Substitutions in a minibinder against a NUDIX hydrolase

The target was a NUDIX hydrolase from Alicyclobacillus.

Target sequence: MKTPSGESWIQQIESRLAPRRPGIITQCADTRVSAVLVPLVQAEEGEWGLLFERRAASLRRHSGEVAFPGGHFESADGDLRTTALRETCEELQTPVTNLQILADLDVLATWSGLLVHPFLGRIHDLEQVTPSPSEVAEVFWVSLQRLFTLDPKVYDLQLTPVPSDDFPFHWISGGRQHRWRKMVARQLFYEVDGQIIWGMTARILEHTLQLLKAFPQS

Starting binder sequence: MPRRFDADDRAEFARLAERLDALVARLRAGERSEATLREAMDATLRLTRFIERHRQRSGLDPADRERFAEYFFEIIRLRRRLRKLLERRR

This is the structural model for those sequences.
């Protein structure tokens, strides 16, 4: 038999696609995925806080910005937890056994098509951390108690579509008078110890702090 | 609470590491068939799963931790090479 029956074809589809886990598709030209570790560190007196890094000035993108350790997914990682661990090990020159993942946090989907997968984690021993100068200018720790007291400033960034020169307006209702949906991206700015935390890092920080409020210290 | 890392776990790690090391030796000796490359890829996956399952357990001594850290990066580097070799064969 050369061609399966219509029902046989449907059964093949079901058997192969039903166990599939859904992914995410975006409307962006390139969909890229990254992972970050949001690292809790316990101070000597028992207080918990978060470790941040400031990116080295020599980096091509986001140089000098405050970030959590992390980077882009590579297929050799196999999964995004491994991406977060690998990038943190590389940037902080620390063994993987010094890192613990506690939970998968909510995925940040940006308007540029970047998907950032944050992982709440723990660094066991800061003495095993030696920031790589080519990637990290410095690290700094801020207690959760202080982070919870921060009042970030909020600013709006308006997003306006700019169609290409060859955009086929004659195929859409309204033509050149098409009413694009207005889009506003909220930007949070945290200031702490002379550092500015904004952009994706601030959004992940805000989300993390909201989750952690359910677990008061002491 | 995860149970302690014990002698049986250490023996299983040794078996997984030995399998990977043997495949690496075959690759270095020039055995680059698609079957060998995919077998090496599978070995890296099994060892990655083992390290992730056990790396936070009590009972790991310093030598265990050192081996985990070494293999963690070895596996990633090897997978980078294996993917390139498999892509060139298509």
């Amino acid at each position: 038999m050369k061609t399966p029956s219509g029902e046989s074809w449907i059964q093949q589809i079901e058997s192969r696609l039903a166990p599939r886990r859904p992914g995410i598709i975006t409307q962006c030209a390139d969909t890229r995925v990254s992972a970050v570790l949001v690292p809790l560190v316990q101070a000597e007196e028992g207080e918990w806080g978060l470790l941040f890094e400031r990116r080295a000035a020599s980096l091509r993108r986001h140089s000098g910005e405050v970030a959590f350790p992390g980077g882009h997914f590579e297929s050799a990682d196999g999964d995004l937890r491994t991406t977060a661990l690998r990038e943190t090990c590389e940037e902080l020159q620390t063994p993987v056994t010094n890192l613990q993942i506690l939970a998968d946090l909510d995925v940040l989907a940006t308007w540029s098509g970047l998907l950032v997968h944050p992982f709440l984690g723990r660094i066991h021993d800061l003495e095993q951390v030696t920031p790589s100068p080519s990637e990290v200018a410095e690290v700094f720790w801020v207690s959760l108690q202080r982070l919870f007291t921060l009042d970030p400033k909020v600013y709006d960034l308006q997003l306006t579509p700019v169609p290409s020169d060859d955009f086929p307006f004659h195929w859409i209702s309204g033509g050149r008078q098409h009413r694009w949906r207005k889009m506003v991206a909220r930007q949070l700015f945290y200031e702490v110890d002379g550092q500015i935390i904004w952009g994706m890092t601030a959004r992940i920080l805000e989300h993390t702090l909201q989750l952690l409020k359910a677990f008061p210290q002491s | 609470m995860p149970r302690r890392f014990d002698a049986d776990d250490r023996a299983e790690f040794a078996r997984l590491a030995e399998r990977l090391d043997a495949l690496v030796a075959r690759l270095r000796a020039g055995e680059r068939s698609e079957a060998t490359l995919r077998e090496a890829m599978d070995a890296t996956l099994r060892l990655t799963r083992f390290i992730e399952r056990h790396r936070q357990r009590s009972g790991l001594d310093p030598a265990d931790r050192e081996r985990f850290a070494e293999y963690f990066f070895e596996i990633i580097r090897l997978r980078r090479r294996l993917r390139k070799l498999l892509e060139r064969r298509r």

All structures and binding outcomes described here were predicted by computer, and none was measured.

1. The first candidate changed A to G at position 69, in binder helix 3, where alanine had only grazed target P95 and V96. Predicted affinity turned out lower, so the starting design remained the reference, the best design so far. The variant could not be placed reliably on the target. Glycine may have loosened the helix.

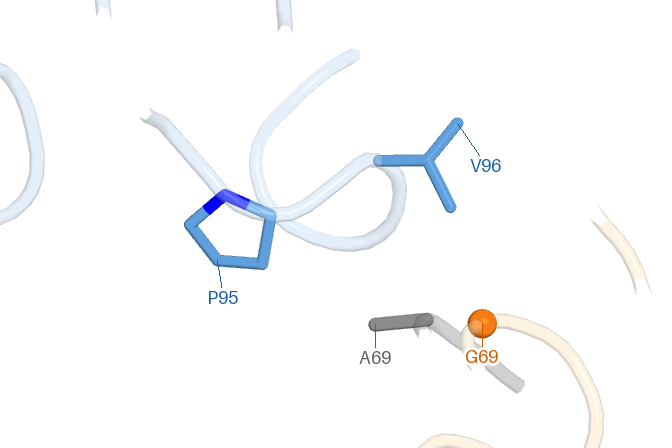
A to G at position 69 near target P95 and V96, with the old side chain gray, the new one orange and target residues blue. In every panel, a dashed line is a polar contact in that particular model; some don't hold up in repeat predictions, and the text doesn't count them.

2. Changing R to L at position 83, in helix 3, removed an arginine that lay against target S75 and hydrogen-bonded to it. Relative to the reference, this was likely to be highly beneficial for binding, and the candidate became the new reference. Leucine gave up the hydrogen bond but touched both S75 and A76. A compact nonpolar side chain probably suited these small target loop residues better than a long charged one.

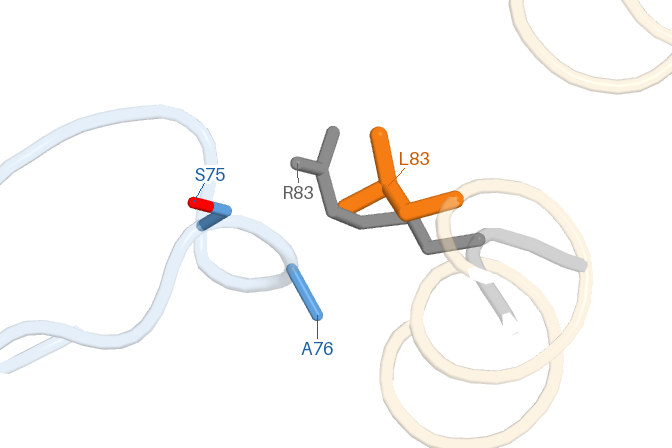
R to L at position 83, beside target S75 and A76.

3. Next came R to Y at position 79, where the helix 3 arginine rested on target A76 and hydrogen-bonded to its backbone. The substitution was expected to weaken binding greatly and was not kept. No dependable bound structure emerged. A rigid ring may have been unable to reach the backbone as flexible arginine had.

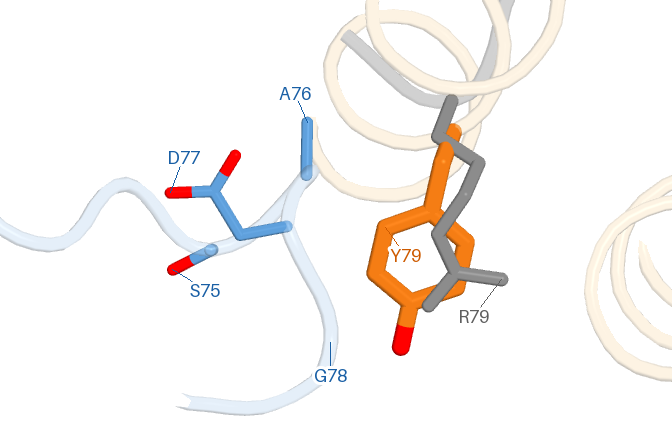
R to Y at position 79, overlaid on the reference pose near target S75, A76, D77 and G78.

4. This candidate carried R to H at position 80, in helix 3. The arginine had formed a salt bridge with target E74 and touched A76, while sitting near the like charge of target R86. Swapped into the reference, histidine severely impaired modelled binding and was dropped. Its placement was uncertain, but being shorter and mostly neutral, it probably could not replace the salt bridge.

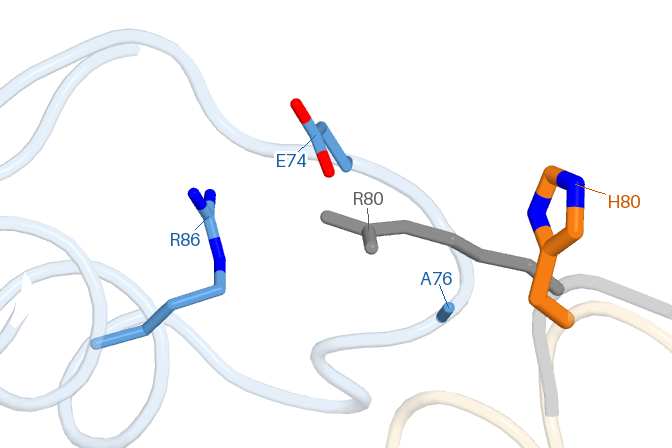
R to H at position 80, with target E74, A76 and R86.

5. Two substitutions came together, Q to N at position 56 and A to N at position 69. The glutamine, in a binder loop, had touched target Q100 and hydrogen-bonded to H124 and the backbone of T97 and L99, while the alanine lay against target P95. Computed affinity turned out higher, and both entered the reference. Binder N56 kept all but the H124 bond, and N69 retained P95 while adding a hydrogen bond to the target V96 backbone. Elsewhere, binder R55 and I76 gained contact with target T97 and T82, respectively, and binder F73 left target E90. The added backbone bond may have helped, though neither substitution was tested alone.

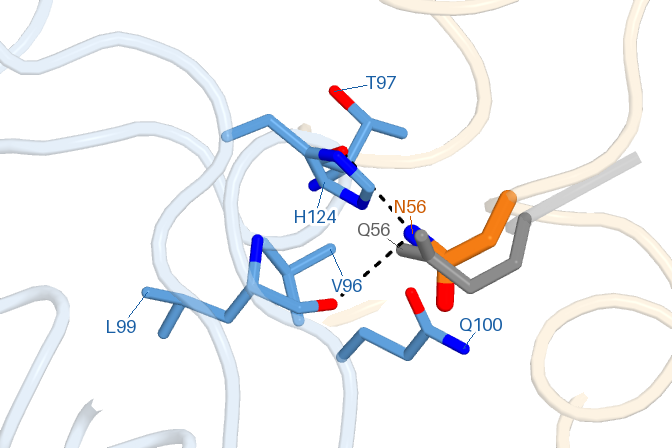
Q to N at position 56, among target V96, T97, L99, Q100 and H124.

6. The next candidate combined E to A at position 52, in helix 2, with R to L at position 80. The old residues had formed salt bridges with target R81 and E74, respectively. The pair was likely to be very detrimental to binding, and the reference stood. No trustworthy complex was predicted. Removing both charge pairs was a plausible cause, although their shares could not be separated.

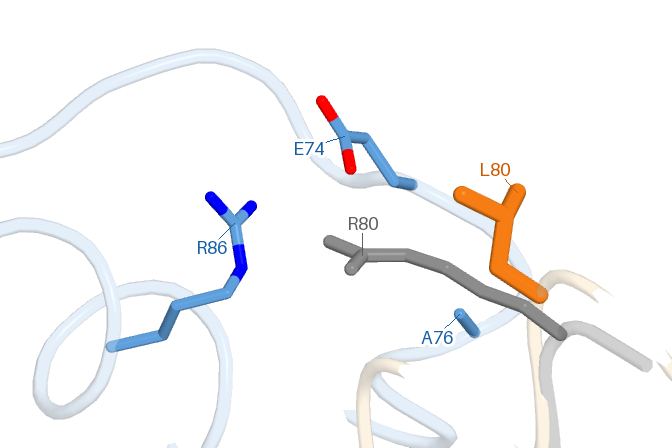
R to L at position 80, near target E74, A76 and R86.

7. Changing R to I at position 55, in helix 2, replaced an arginine that lay across target L85, V96 and T97 and hydrogen-bonded to the backbone of V96 and L99. This was expected to weaken binding and was not adopted. Isoleucine touched only V96. Binder E52 traded target R81 for T82 and L85, while binder N56 and F68 lost contacts with target T97. The short, branched side chain may have lacked the reach to cover L85.

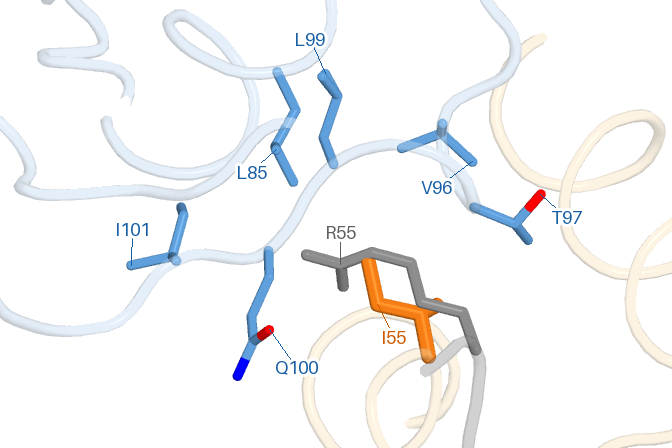
R to I at position 55, facing target L85, V96, T97 and L99.

8. This candidate paired F to Y at position 72 with L to I at position 83, both in helix 3. Phenylalanine had nestled among target T82, L85, R86 and V96, and leucine against S75 and A76. Placed in the reference, the pair sharply impaired predicted binding and was discarded. Isoleucine kept both of leucine's partners, but tyrosine held only V96, and binder E52, I76 and R80 also lost contacts. A hydroxyl fitting poorly in a largely nonpolar site seemed the likelier cause, though it was not isolated.

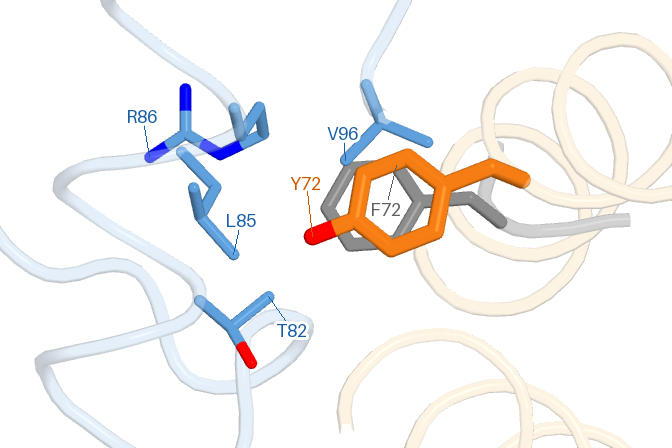
F to Y at position 72, with target T82, L85, R86 and V96.

9. Also in helix 3, I to D at position 76 accompanied R to S at position 80. Isoleucine had leaned on target T82 and R86, and arginine had paired with target E74 and touched A76. Predicted affinity turned out far lower, leaving the reference in place. The binding geometry was uncertain. Losing nonpolar packing and a salt bridge together probably outweighed any attraction between aspartate and target R86.

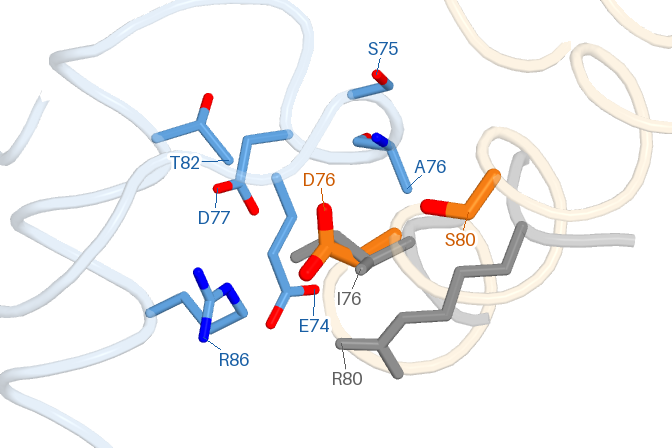
I to D at position 76 and R to S at position 80, overlaid on the reference pose near target E74, A76, T82 and R86.

10. The substitution R to M at position 55 removed the arginine's packing against target L85, V96 and T97 and its backbone hydrogen bonds. It was likely to be beneficial for binding, and this candidate became the reference. Methionine contacted both L85 and V96. Binder E52 again left target R81, hydrogen-bonding to T82 and touching L85 near the like-charged D79, while binder F68 drew back from target T97. Isoleucine had caused those shifts too, so the advantage probably came from methionine's longer, flexible nonpolar chain reaching L85.

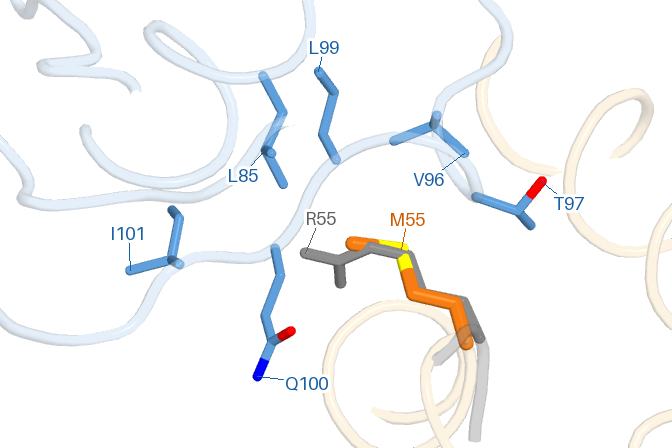
R to M at position 55, facing target L85, V96, T97 and L99.

11. In helix 2, L to D at position 45 came with E to L at position 52. Binder L45 had only brushed target G78, whereas E52 bonded to target T82 and touched L85. The pair was expected to leave binding about as it was, and the reference was retained. Aspartate found no lasting partner, the new leucine skimmed T82 and L85, and binder N69 lost the contacts it had by then formed with target T97. Relief of repulsion from target D79 may have offset these losses.

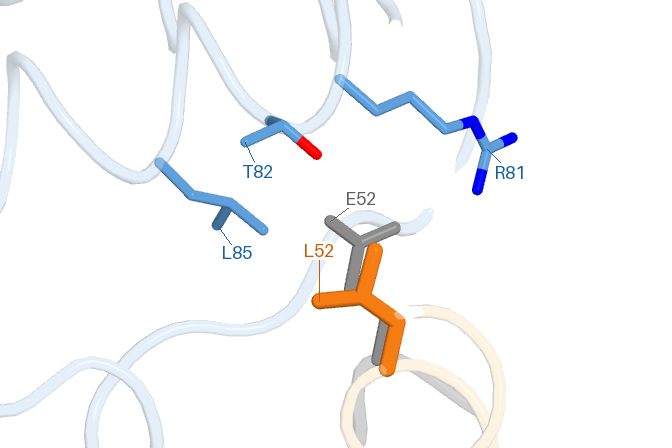
E to L at position 52, near target R81, T82 and L85.

12. Early in helix 3, R to Q at position 65 was combined with F to I at position 68. Arginine had rested on target T97, and phenylalanine had made glancing contact with V96 and T97. Introduced into the reference, the pair impaired computed binding and was not kept. Both new residues touched T97, but binder N69 lost its packing and hydrogen bonds there. The preceding candidate had tolerated that loss, so the contacts did not fully explain the decline.

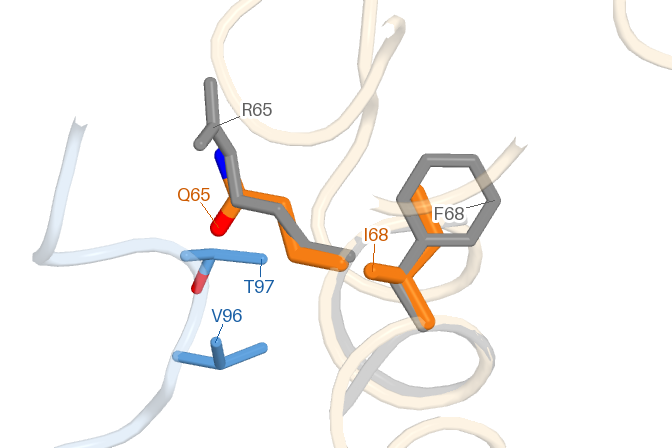
R to Q at position 65 and F to I at position 68, beside target V96 and T97.

13. This candidate joined N to R at position 69 with F to Q at position 72. Asparagine had touched target P95 and hydrogen-bonded to V96 and T97, while phenylalanine sat among target T82, L85, R86 and V96. Modelled affinity turned out much lower, and the reference stayed. No credible bound arrangement was found. The pair probably sacrificed both close hydrogen bonding and aromatic packing, and either loss could have dominated.

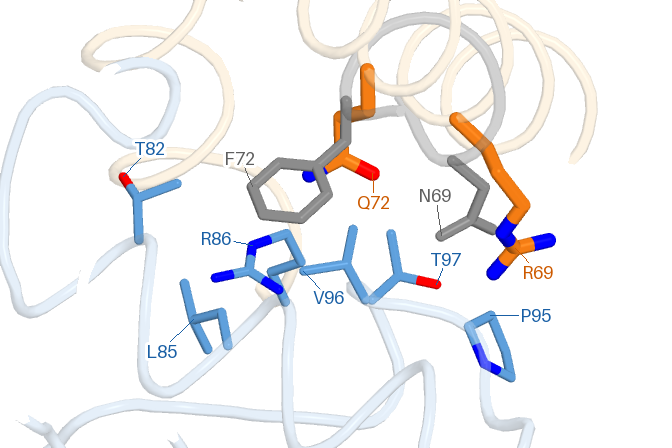
N to R at position 69 and F to Q at position 72, overlaid on the reference pose with target T82, L85, R86, P95, V96 and T97.

14. Changing R to L at position 65 replaced the arginine lying against target T97. This was likely to be roughly neutral for binding and was not carried forward. Leucine made the same contact, suggesting that the arginine's carbon chain had mattered more than its charge.

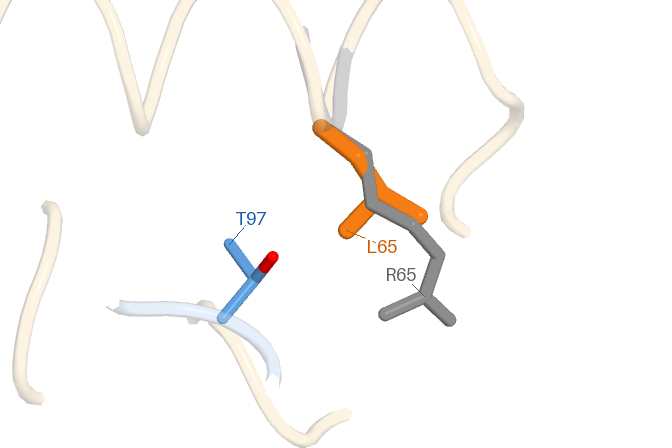
R to L at position 65, next to target T97.

15. The substitution E to I at position 52 removed the glutamate that bonded to target T82, touched L85 and sat near D79. It was expected to weaken binding, and the reference was kept. Isoleucine retained only L85, and binder N69 lost its hold on target T97. The missing hydrogen bonds may have mattered, but the candidate with leucine here had lost them without penalty, so the contacts left the difference unexplained.

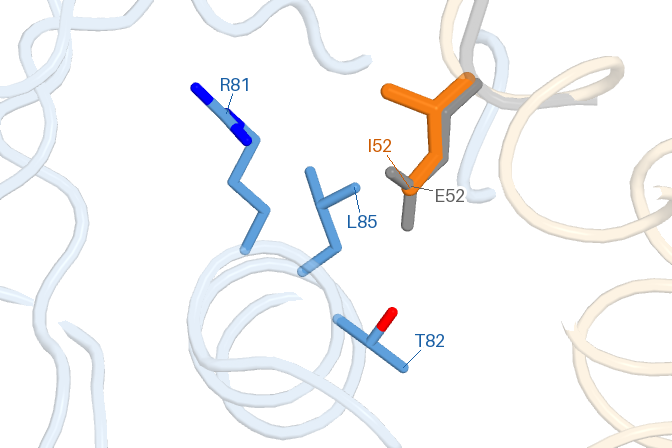
E to I at position 52, near target R81, T82 and L85.

The best design was candidate 10, with R to M at position 55, Q to N at position 56, A to N at position 69 and R to L at position 83. Its interface was modelled with confidence, and it was predicted to bind far better than the start.

Final binder sequence: MPRRFDADDRAEFARLAERLDALVARLRAGERSEATLREAMDATLRLTRFIERHMNRSGLDPADRERFNEYFFEIIRLRRRLLKLLERRR

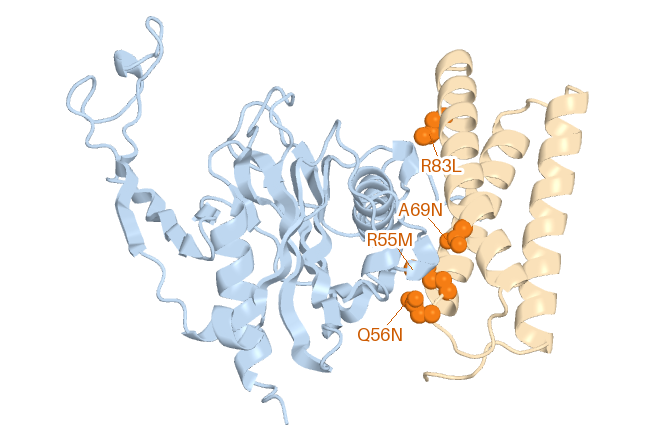
The whole final complex, with the target pale blue, the binder pale orange and side chains that differ from the start as orange spheres.

The predictions favored a nonpolar center, with binder M55, F72 and I76 covering target T82, L85, R86 and V96. On one side, they favored short amides, introduced together at binder positions 56 and 69, that hydrogen-bonded to the target backbone at V96, T97 and L99. On the other, they favored binder L83 against target S75 and A76, with arginines at binder positions 79 and 80 reaching the target A76 backbone and E74. Binder position 65 accepted arginine or leucine, and nothing tried at position 52 surpassed glutamate.

In the binder, the predictions argued against glycine at 69, isoleucine at 52 or 55 and, more strongly, tyrosine at 79. Every candidate that removed R80 or made position 72 more polar was also predicted to bind far worse, although position 72 was only ever changed alongside another.